The target is a core-binding (CB) domain-containing protein from Eubacteriales.

Target sequence: MSNLYEKMKFEMELRGYSQNTKKHYLNHVRLLERFCNKPLEQILSDEIKQYLHHRIKKGVSYSNIDISCNAFKVMFNSVLKRNWSDDIIIRPKY

Starting nanobody, numbered sequentially along the chain: QVQLQESGGGLVQAGGSLRLSCAASGNTLSDDNVGWYRQAPGKEREFVAAIFVDGSTNYADSVKGRFTISRDNAKNTVYLQMNSLKPEDTAVYYCASSESPYWGQGTQVTVSS

Predicted complex (target, then binder):
């Protein structure tokens, strides 16, 4: 668990992310893990879609959703090597 | 299981050059994103340069144009070519990979004016 978050932090540092961006991205992934209530390694793309739709129904802004999607790409593509495309981590249409 | 070893540090005059090596035993670095970091006495460790699996690179602003990161898959080694060295580049340099994000002993670089 903490090892995945440390790997995510490492990947963001390599990409030159600001301290504030790294903090926010880590928190977005923690919230997803809490919502799905299972290890990050077991979370499926459909569950990410369900989580994002849940947040849209709660009135979360487009920019906040975009932050979530970008954070999830770091965890699932860069750390967990899922090679998910944008279609798989679907950004909600307007 | 990946062990990373830094080497190539030393004493050099300002304006000089050094090439650092980050060698792996066990797993291959060609499948990993690799970064160089440095830490001067009394300062926090800071990012220097990265090379990604797709061959793209990223550099800290303070080293852009002077440092070049590269990869030699045949030798399982990542290099940091440091040109136009300045006294402010003096630090212990560390490498880490996506699969081994832990710090080793590092290699000392000292740039005299």
């Amino acid at each position: 668990m903490s090892n995945l978050y440390e790997k995510m932090k490492f990947e963001m540092e390599l990409r030159g992310y600001s301290q504030n961006t790294k903090k926010h991205y880590l928190n977005h992934v923690r919230l997803l893990e809490r919502f799905c209530n299972k290890p990050l390694e077991q979370i499926l793309s459909d569950e990410i879609k369900q989580y994002l739709h849940h947040r849209i129904k709660k009135g979360v802004s487009y920019s906040n959703i975009d932050i979530s999607c970008n954070a999830f790409k770091v965890m699932f593509n860069s750390v967990l090597k899922r090679n998910w495309s944008d279609d798989i981590i679907i950004r909600p249409k307007y | 299981q990946v062990q990373l070893q830094e080497s190539g540090g030393g004493l050099v005059q300002a304006g000089g050059s050094l090439r650092l090596s980050c060698a792996a035993s066990g797993n291959t670095l060609s499948d990993d994103n690799v970064g160089w970091y440095r830490q001067a006495p009394g300062k926090e460790r800071e990012f220097v340069a990265a090379i990604f699996v797709d061959g793209s690179t990223n550099y800290a602003d303070s080293v852009k144009g002077r440092f070049t990161i590269s990869r030699d898959n045949a030798k399982n080694t990542v290099y940091l070519q440091m040109n136009s060295l300045k006294p402010e580049d003096t630090a212990v340099y560390y490498c880490a990979s996506s699969e081994s994000p832990y710090w080793g002993q590092g290699t000392q670089v000292t740039v005299s004016s």

All structures and binding outcomes here are computational estimates, and none has been measured.

## Design 1

How does Phe52Gln + Asn58Asp, in the nanobody's CDR2, compare with the starting sequence? The start is the reference for now, and it docks too uncertainly to say what these residues touch.

Predicted binding is weaker. The mutations trade an aromatic ring for an amide and add a negative charge, but the complex stays uncertain, so no contact explains the drop.

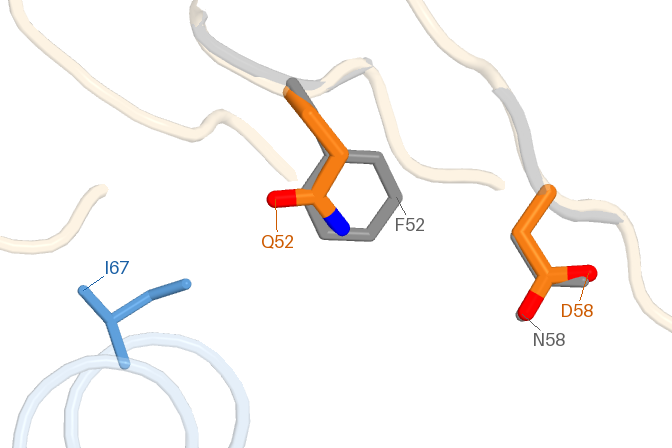
Phe52Gln + Asn58Asp near target Ile67, with the old binder laid onto the new pose, old side chains gray, new ones orange and target residues blue. These views use one predicted model apiece and draw its polar contacts as dashes; the text goes by what most predictions agree on, which may be fewer bonds.

## Design 2

What happens with Gly35Phe + Ser98His + Pro101Met, which enlarges one CDR1 residue and two in CDR3, none with known partners?

The design ranks worse. Added bulk brings no dependable binding mode, and the three effects cannot be separated.

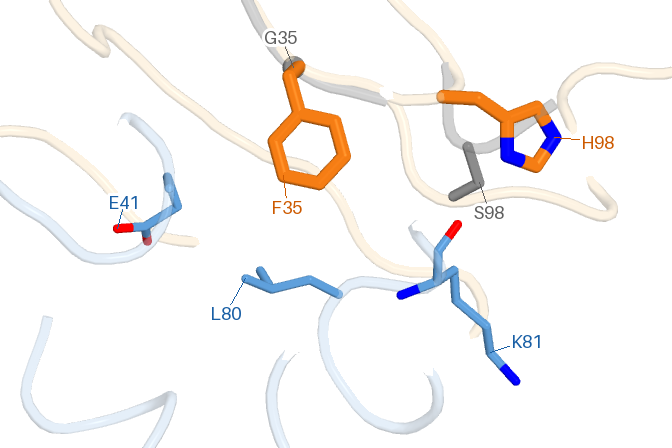
Gly35Phe and Ser98His with target Glu41, Leu80 and Lys81, the old binder overlaid on the new pose.

## Design 3

Phe52 and Ser98 have no established contacts in the reference. How does Phe52Leu + Ser98Gln fare?

It is a poorer predicted binder. Position 52 stays hydrophobic and position 98 gains reach, yet the nanobody's placement remains unresolved, as does the reason.

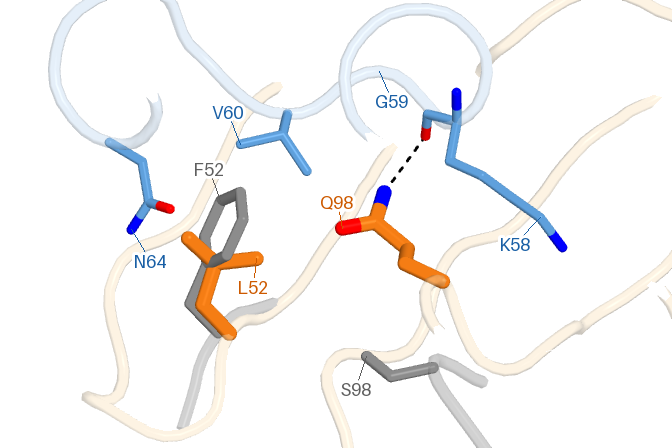
Phe52Leu + Ser98Gln with target Lys58, Val60 and Asn64, the old binder overlaid on the new pose.

## Design 4

What does Gly35Ala + Phe52Val do, putting small hydrophobic side chains at two positions whose partners are unknown?

Predicted affinity decreases. The model again offers no trustworthy interface from which to read a cause.

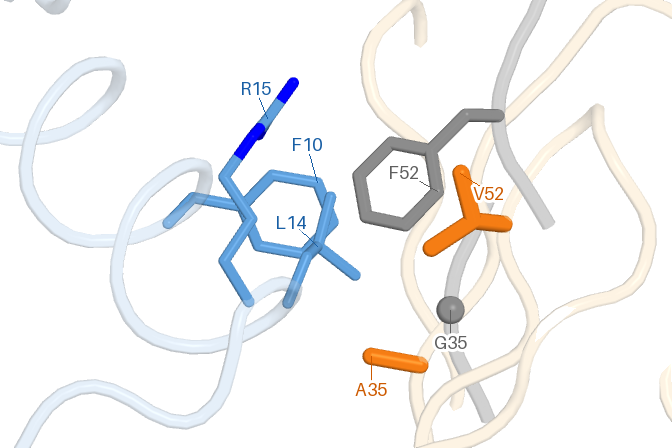
Gly35Ala + Phe52Val with target Phe10, Leu14 and Arg15.

## Design 5

Phe52Leu + Asn58Phe moves CDR2's aromatic ring between two positions still without assigned contacts. What is the effect?

The design is predicted to bind more weakly. A greasier CDR2 does not, in this form, settle the nanobody onto a site.

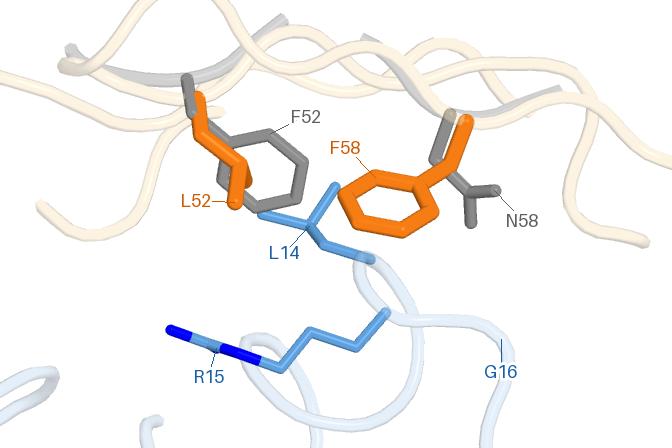
Phe52Leu + Asn58Phe with target Leu14, Arg15 and Gly16.

## Design 6

Neither Asn33 in CDR1 nor Asn58 has a reliable partner in the reference. How does Asn33Tyr + Asn58Asp compare?

It ranks worse, and the start remains the reference. Docking is still too doubtful to account for the result.

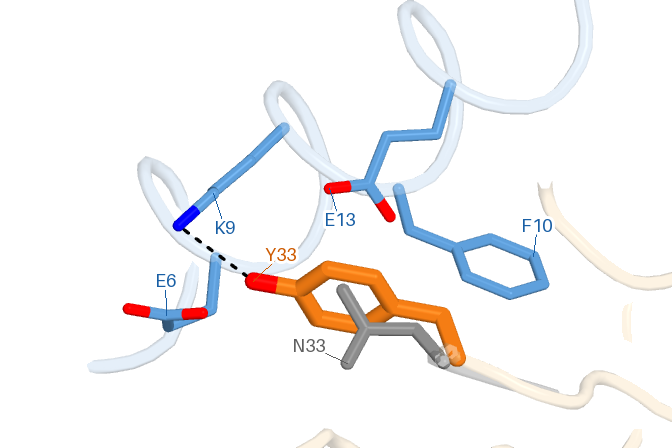
Asn33Tyr with target Glu6, Lys9, Phe10 and Glu13, the old binder overlaid on the new pose.

## Design 7

What follows from Asn33Asp + Phe52Leu + Tyr102His, one mutation in each CDR, all at positions with undefined contacts?

Predicted binding is far stronger, and this design becomes the reference. A defined interface appears: Asp33 forms a salt bridge with target Arg15 and rests against target Glu11, despite their shared negative charge. Leu52 also lies against Arg15, while His102 makes no lasting contact with the target.

Arginine offers both a charged tip and a hydrocarbon stem, so an acid and a leucine plausibly suit it together. Phe52Leu did not rescue designs 3 or 5, which points toward Asp33, but no mutation is tested alone.

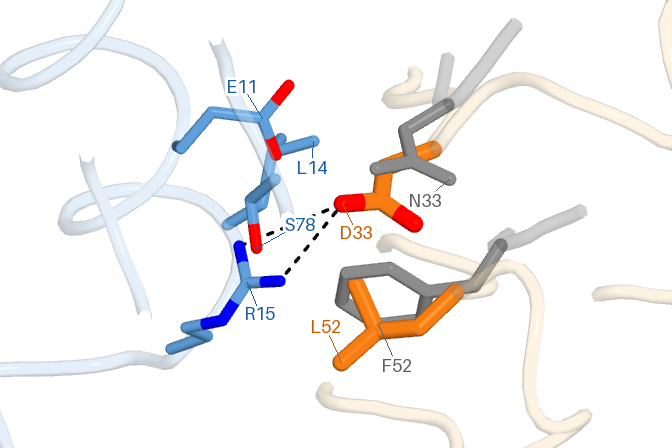
Asn33Asp and Phe52Leu with target Glu11, Leu14, Arg15 and Ser78.

## Design 8

In the reference, Asp33 pairs with target Arg15, and Glu99 with target Lys7. Ser98 sits against target Lys7 and Phe10 and hydrogen-bonds to Glu11. What does Asp33Asn + Ser98Gly + Glu99Arg do?

Predicted affinity falls sharply, and the defined interface disappears. Neither salt bridge can form, glycine has no side chain to offer, and Arg99 may repel Lys7. Any of these could contribute.

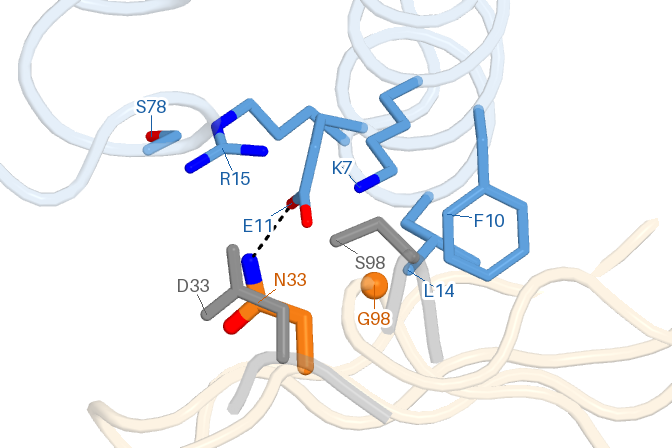
Asp33Asn and Ser98Gly with target Lys7, Phe10, Glu11 and Arg15.

## Design 9

How does Asp32Asn + Asn58Gly + Ser97Asp fare? Asp32 makes a salt bridge with target Lys81, Asn58 hydrogen-bonds to the backbone of target Leu14, and Ser97 grazes target Phe10.

It ranks far worse, with no reliable placement. Likely costs include the neutralized acid, the missing amide at 58 and a new charge beside a hydrophobic ring.

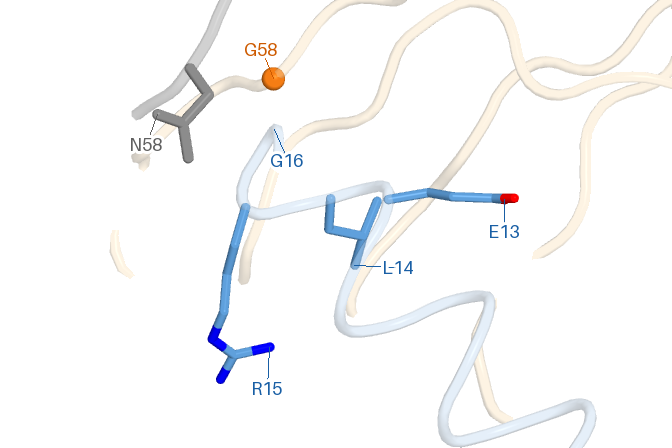
Asn58Gly with target Glu13, Leu14, Arg15 and Gly16.

## Design 10

Asn58 bonds to the target's Leu14 backbone, while Ala96 nestles against target Phe10 and Ser97 brushes it. What comes of Asn58Leu + Ala96Arg + Ser97Asp?

The result is a much poorer predicted binder whose position is uncertain. Leucine's side chain cannot hydrogen-bond, and charged residues probably fit badly around Phe10, particularly a long arginine in an alanine's space.

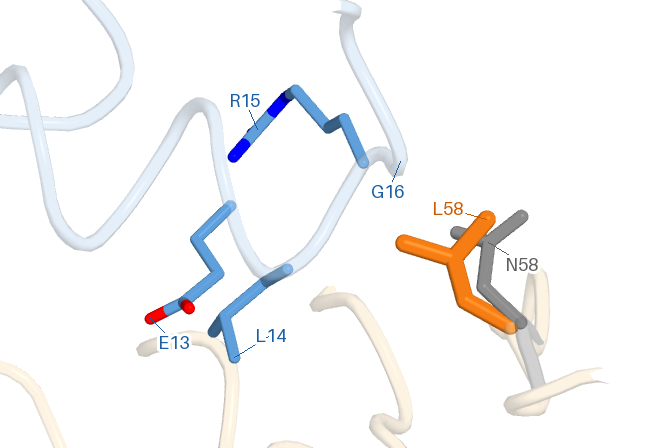
Asn58Leu laid onto the reference pose, with target Glu13, Leu14, Arg15 and Gly16.

## Design 11

Asp33 and Leu52 both contact target Arg15. What is the effect of Asp33Asn + Leu52Lys?

Predicted binding is much weaker, and the docking becomes unreliable. Asparagine would ease repulsion from target Glu11, but it gives up the salt bridge, while lysine brings a positive charge toward Arg15. That exchange seems unfavorable.

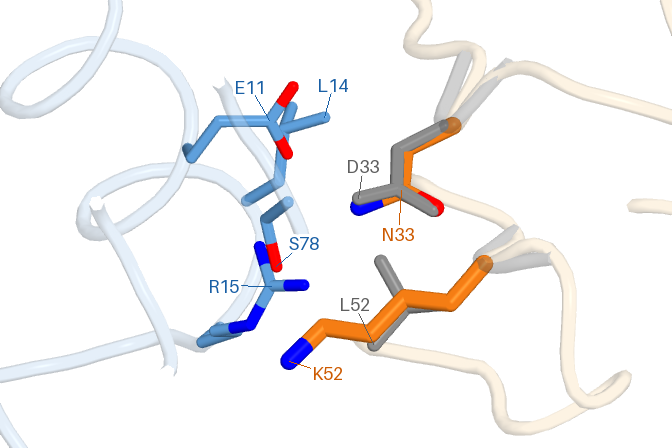
Asp33Asn + Leu52Lys laid onto the reference pose, with target Glu11, Leu14 and Arg15.

## Design 12

Asp33 lies by target Glu11 and Arg15, and Val34 only skims target Leu14. How does Asp33Lys + Val34Leu compare?

It is predicted to bind far more weakly, without a clear binding mode. Lysine could in principle pair with Glu11, but the result suggests that complementing Arg15 matters more. The larger Leu34 may share the responsibility.

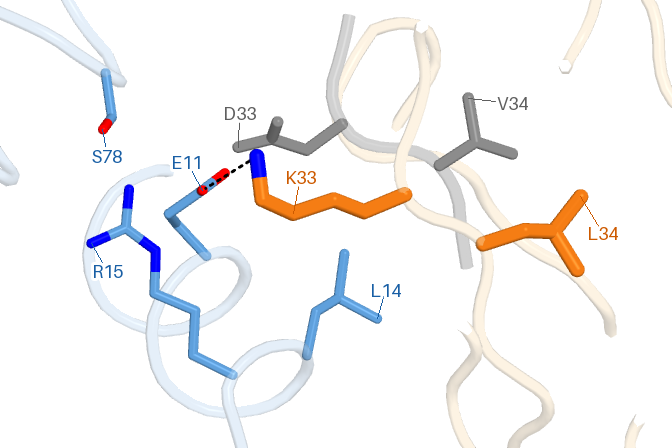
Asp33Lys + Val34Leu with target Glu11, Leu14 and Arg15.

## Design 13

What happens with Asp33Tyr + Gly35Leu, which replaces the partner of target Arg15 and a glycine in slight contact with target Leu14?

The design ranks much worse, and the model cannot place it securely. Tyrosine can stack on arginine but cannot supply the salt bridge, and Leu35 may crowd the space that glycine leaves for Leu14.

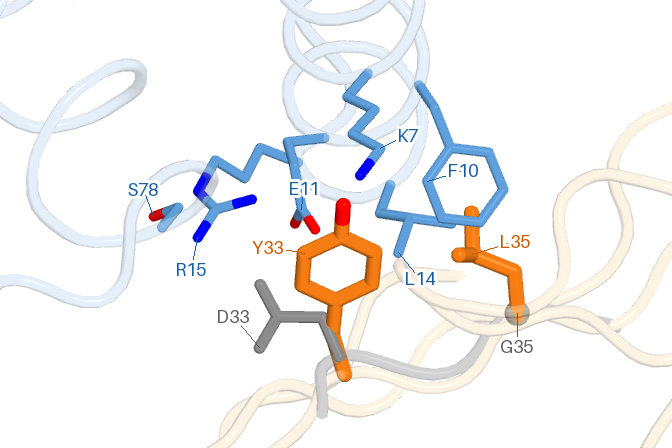
Asp33Tyr + Gly35Leu laid onto the reference pose, with target Phe10, Glu11, Leu14 and Arg15.

## Design 14

Asp32, Asp33 and Asn58 engage target Lys81, Arg15 and the Leu14 backbone, respectively. What does Asp32Glu + Asp33Gly + Asn58Arg do?

Predicted affinity drops steeply, leaving no convincing complex. Glu32 keeps its charge, though with a longer reach. Losing the acid at 33 is a likelier cause, and Arg58 may also sit poorly near Arg15.

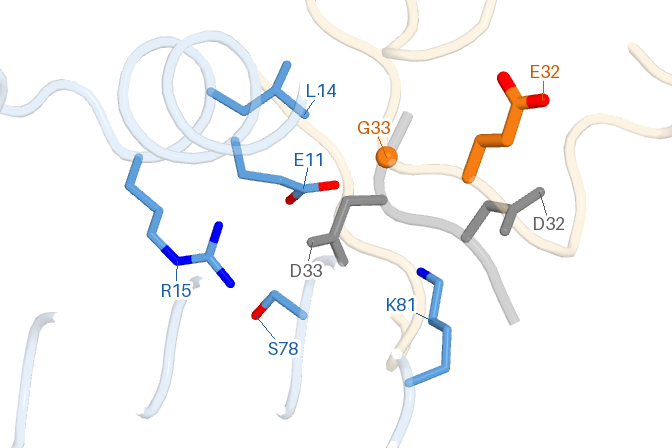
Asp32Glu and Asp33Gly with target Glu11, Arg15 and Lys81.

## Design 15

How does Asp31Phe + Asp33Asn + Val34Met fare? Asp31 has a backbone hydrogen bond with target Lys81, Asp33 pairs with target Arg15, and Val34 lightly touches target Leu14.

It is a far poorer predicted binder, with its orientation in doubt. A backbone bond might survive a side-chain swap, so suspicion falls again on Asp33Asn, although the bulkier neighbors could distort CDR1.

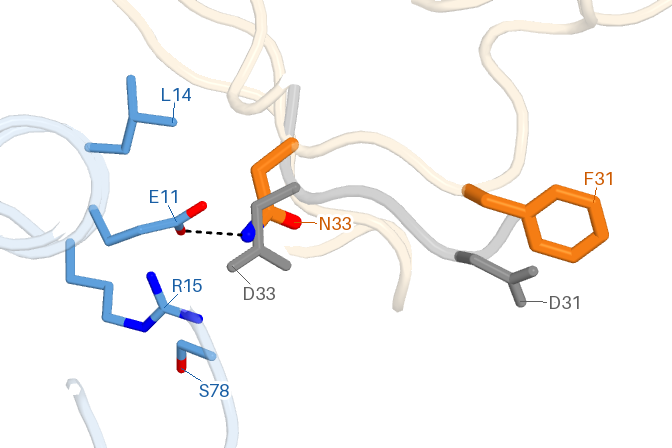
Asp31Phe and Asp33Asn with target Glu11, Leu14 and Arg15.

## Design 16

Asp33His + Val34Trp puts rings in place of the acid facing target Arg15 and the valine grazing target Leu14. What follows?

Predicted binding weakens greatly, and no dependable interface remains. Histidine lacks the negative charge, and tryptophan is probably too large for a position that normally points into the nanobody's core.

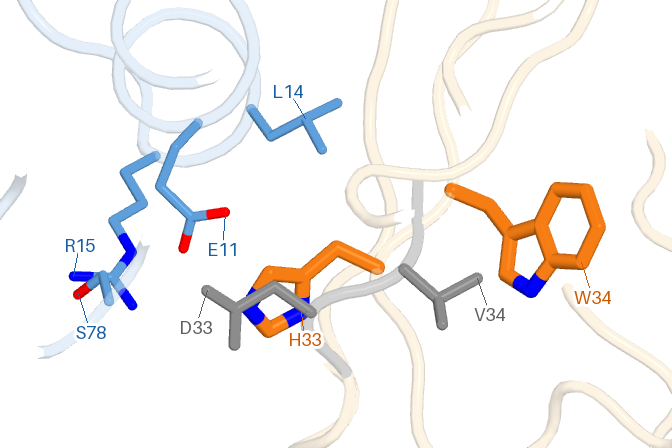
Asp33His + Val34Trp with target Glu11, Leu14 and Arg15.

## Design 17

Val34 and Ser97 make glancing contact with target Leu14 and Phe10, respectively, while Ser98 meets target Lys7, Phe10 and Glu11. How does Val34Asp + Ser97Asp + Ser98Tyr compare?

It ranks far worse and loses its defined placement, even with Asp33 intact. Aspartates may be costly in hydrophobic surroundings, and a rigid tyrosine may not fit at 98.

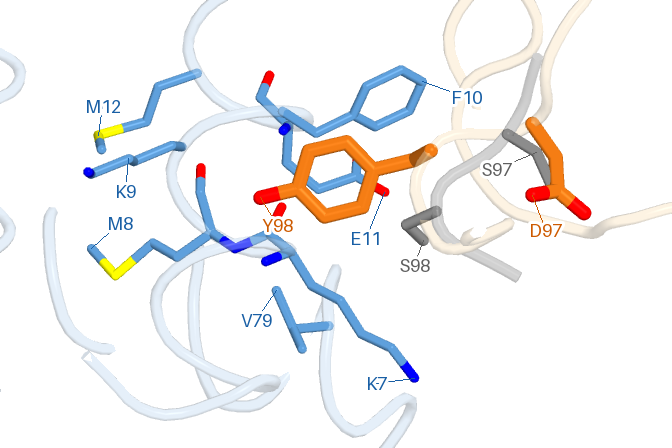
Ser97Asp and Ser98Tyr laid onto the reference pose, with target Lys7, Phe10 and Glu11.

## Design 18

Ser98 lies against target Lys7 and Phe10 and hydrogen-bonds to Glu11, while Glu99 forms a salt bridge with Lys7. What does Ser98Gln + Glu99Gln do?

The design is predicted to bind more tightly and becomes the reference. Gln98 keeps the serine's contacts and adds a hydrogen bond to the backbone of target Ser78. Gln99 loses the salt bridge and only brushes Lys7.

Glutamine's flexible reach plausibly outweighs that loss, though the two mutations are not separated. Ser98Gln did not rescue design 3, so any benefit may depend on an interface already being in place.

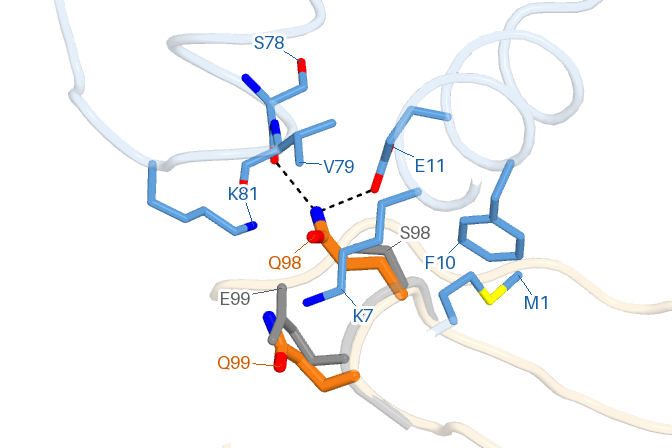
Ser98Gln + Glu99Gln with target Lys7, Phe10, Glu11 and Ser78.

## What the target wants

The best is design 18, carrying Asn33Asp + Phe52Leu + Ser98Gln + Glu99Gln + Tyr102His. It ranks far better than the start, with moderate confidence in its modelled interface.

Final sequence: QVQLQESGGGLVQAGGSLRLSCAASGNTLSDDDVGWYRQAPGKEREFVAAILVDGSTNYADSVKGRFTISRDNAKNTVYLQMNSLKPEDTAVYYCASQQSPHWGQGTQVTVSS

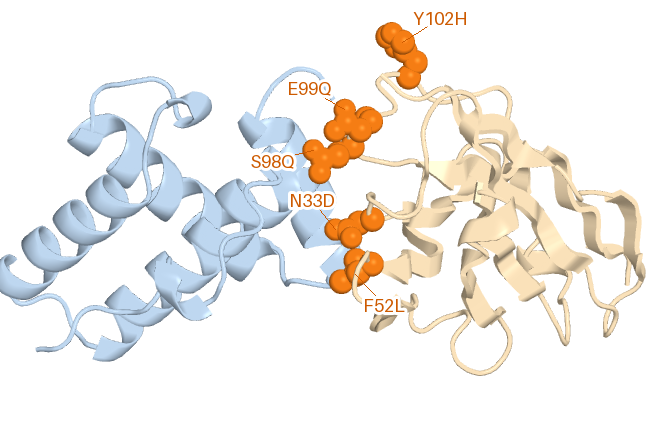
The final complex, with the target pale blue, the binder pale orange and side chains that differ from the start as orange spheres.

The predictions favor acids in CDR1 facing the target's basic residues: Asp33 for Arg15, and Asp32 for Lys81, which also bonds to the binder's Asp31 backbone. Every replacement of Asp33 ranks far worse, although always alongside other mutations.

The target's helical Phe10 and Leu14 appear to want hydrophobic cover. Binder Ala96 and framework Tyr37 meet Phe10, while Tyr37, framework Phe47 and Ala50 surround Leu14. Leu52 adds packing against Arg15.

Neutral polar side chains supply hydrogen bonds, from binder Tyr37 to target Glu13, Asn58 to the Leu14 backbone, and Gln98 to Glu11 and the Ser78 backbone. The salt bridge from position 99 to target Lys7 appears dispensable when Gln98 is present.

With the caution that all these changes come in combinations, the predictions disfavor removing the acids at binder positions 32 and 33, placing positive charge near target Arg15, enlarging binder positions 34 and 35, and putting charges at 34, 96 or 97, beside the target's hydrophobic patch.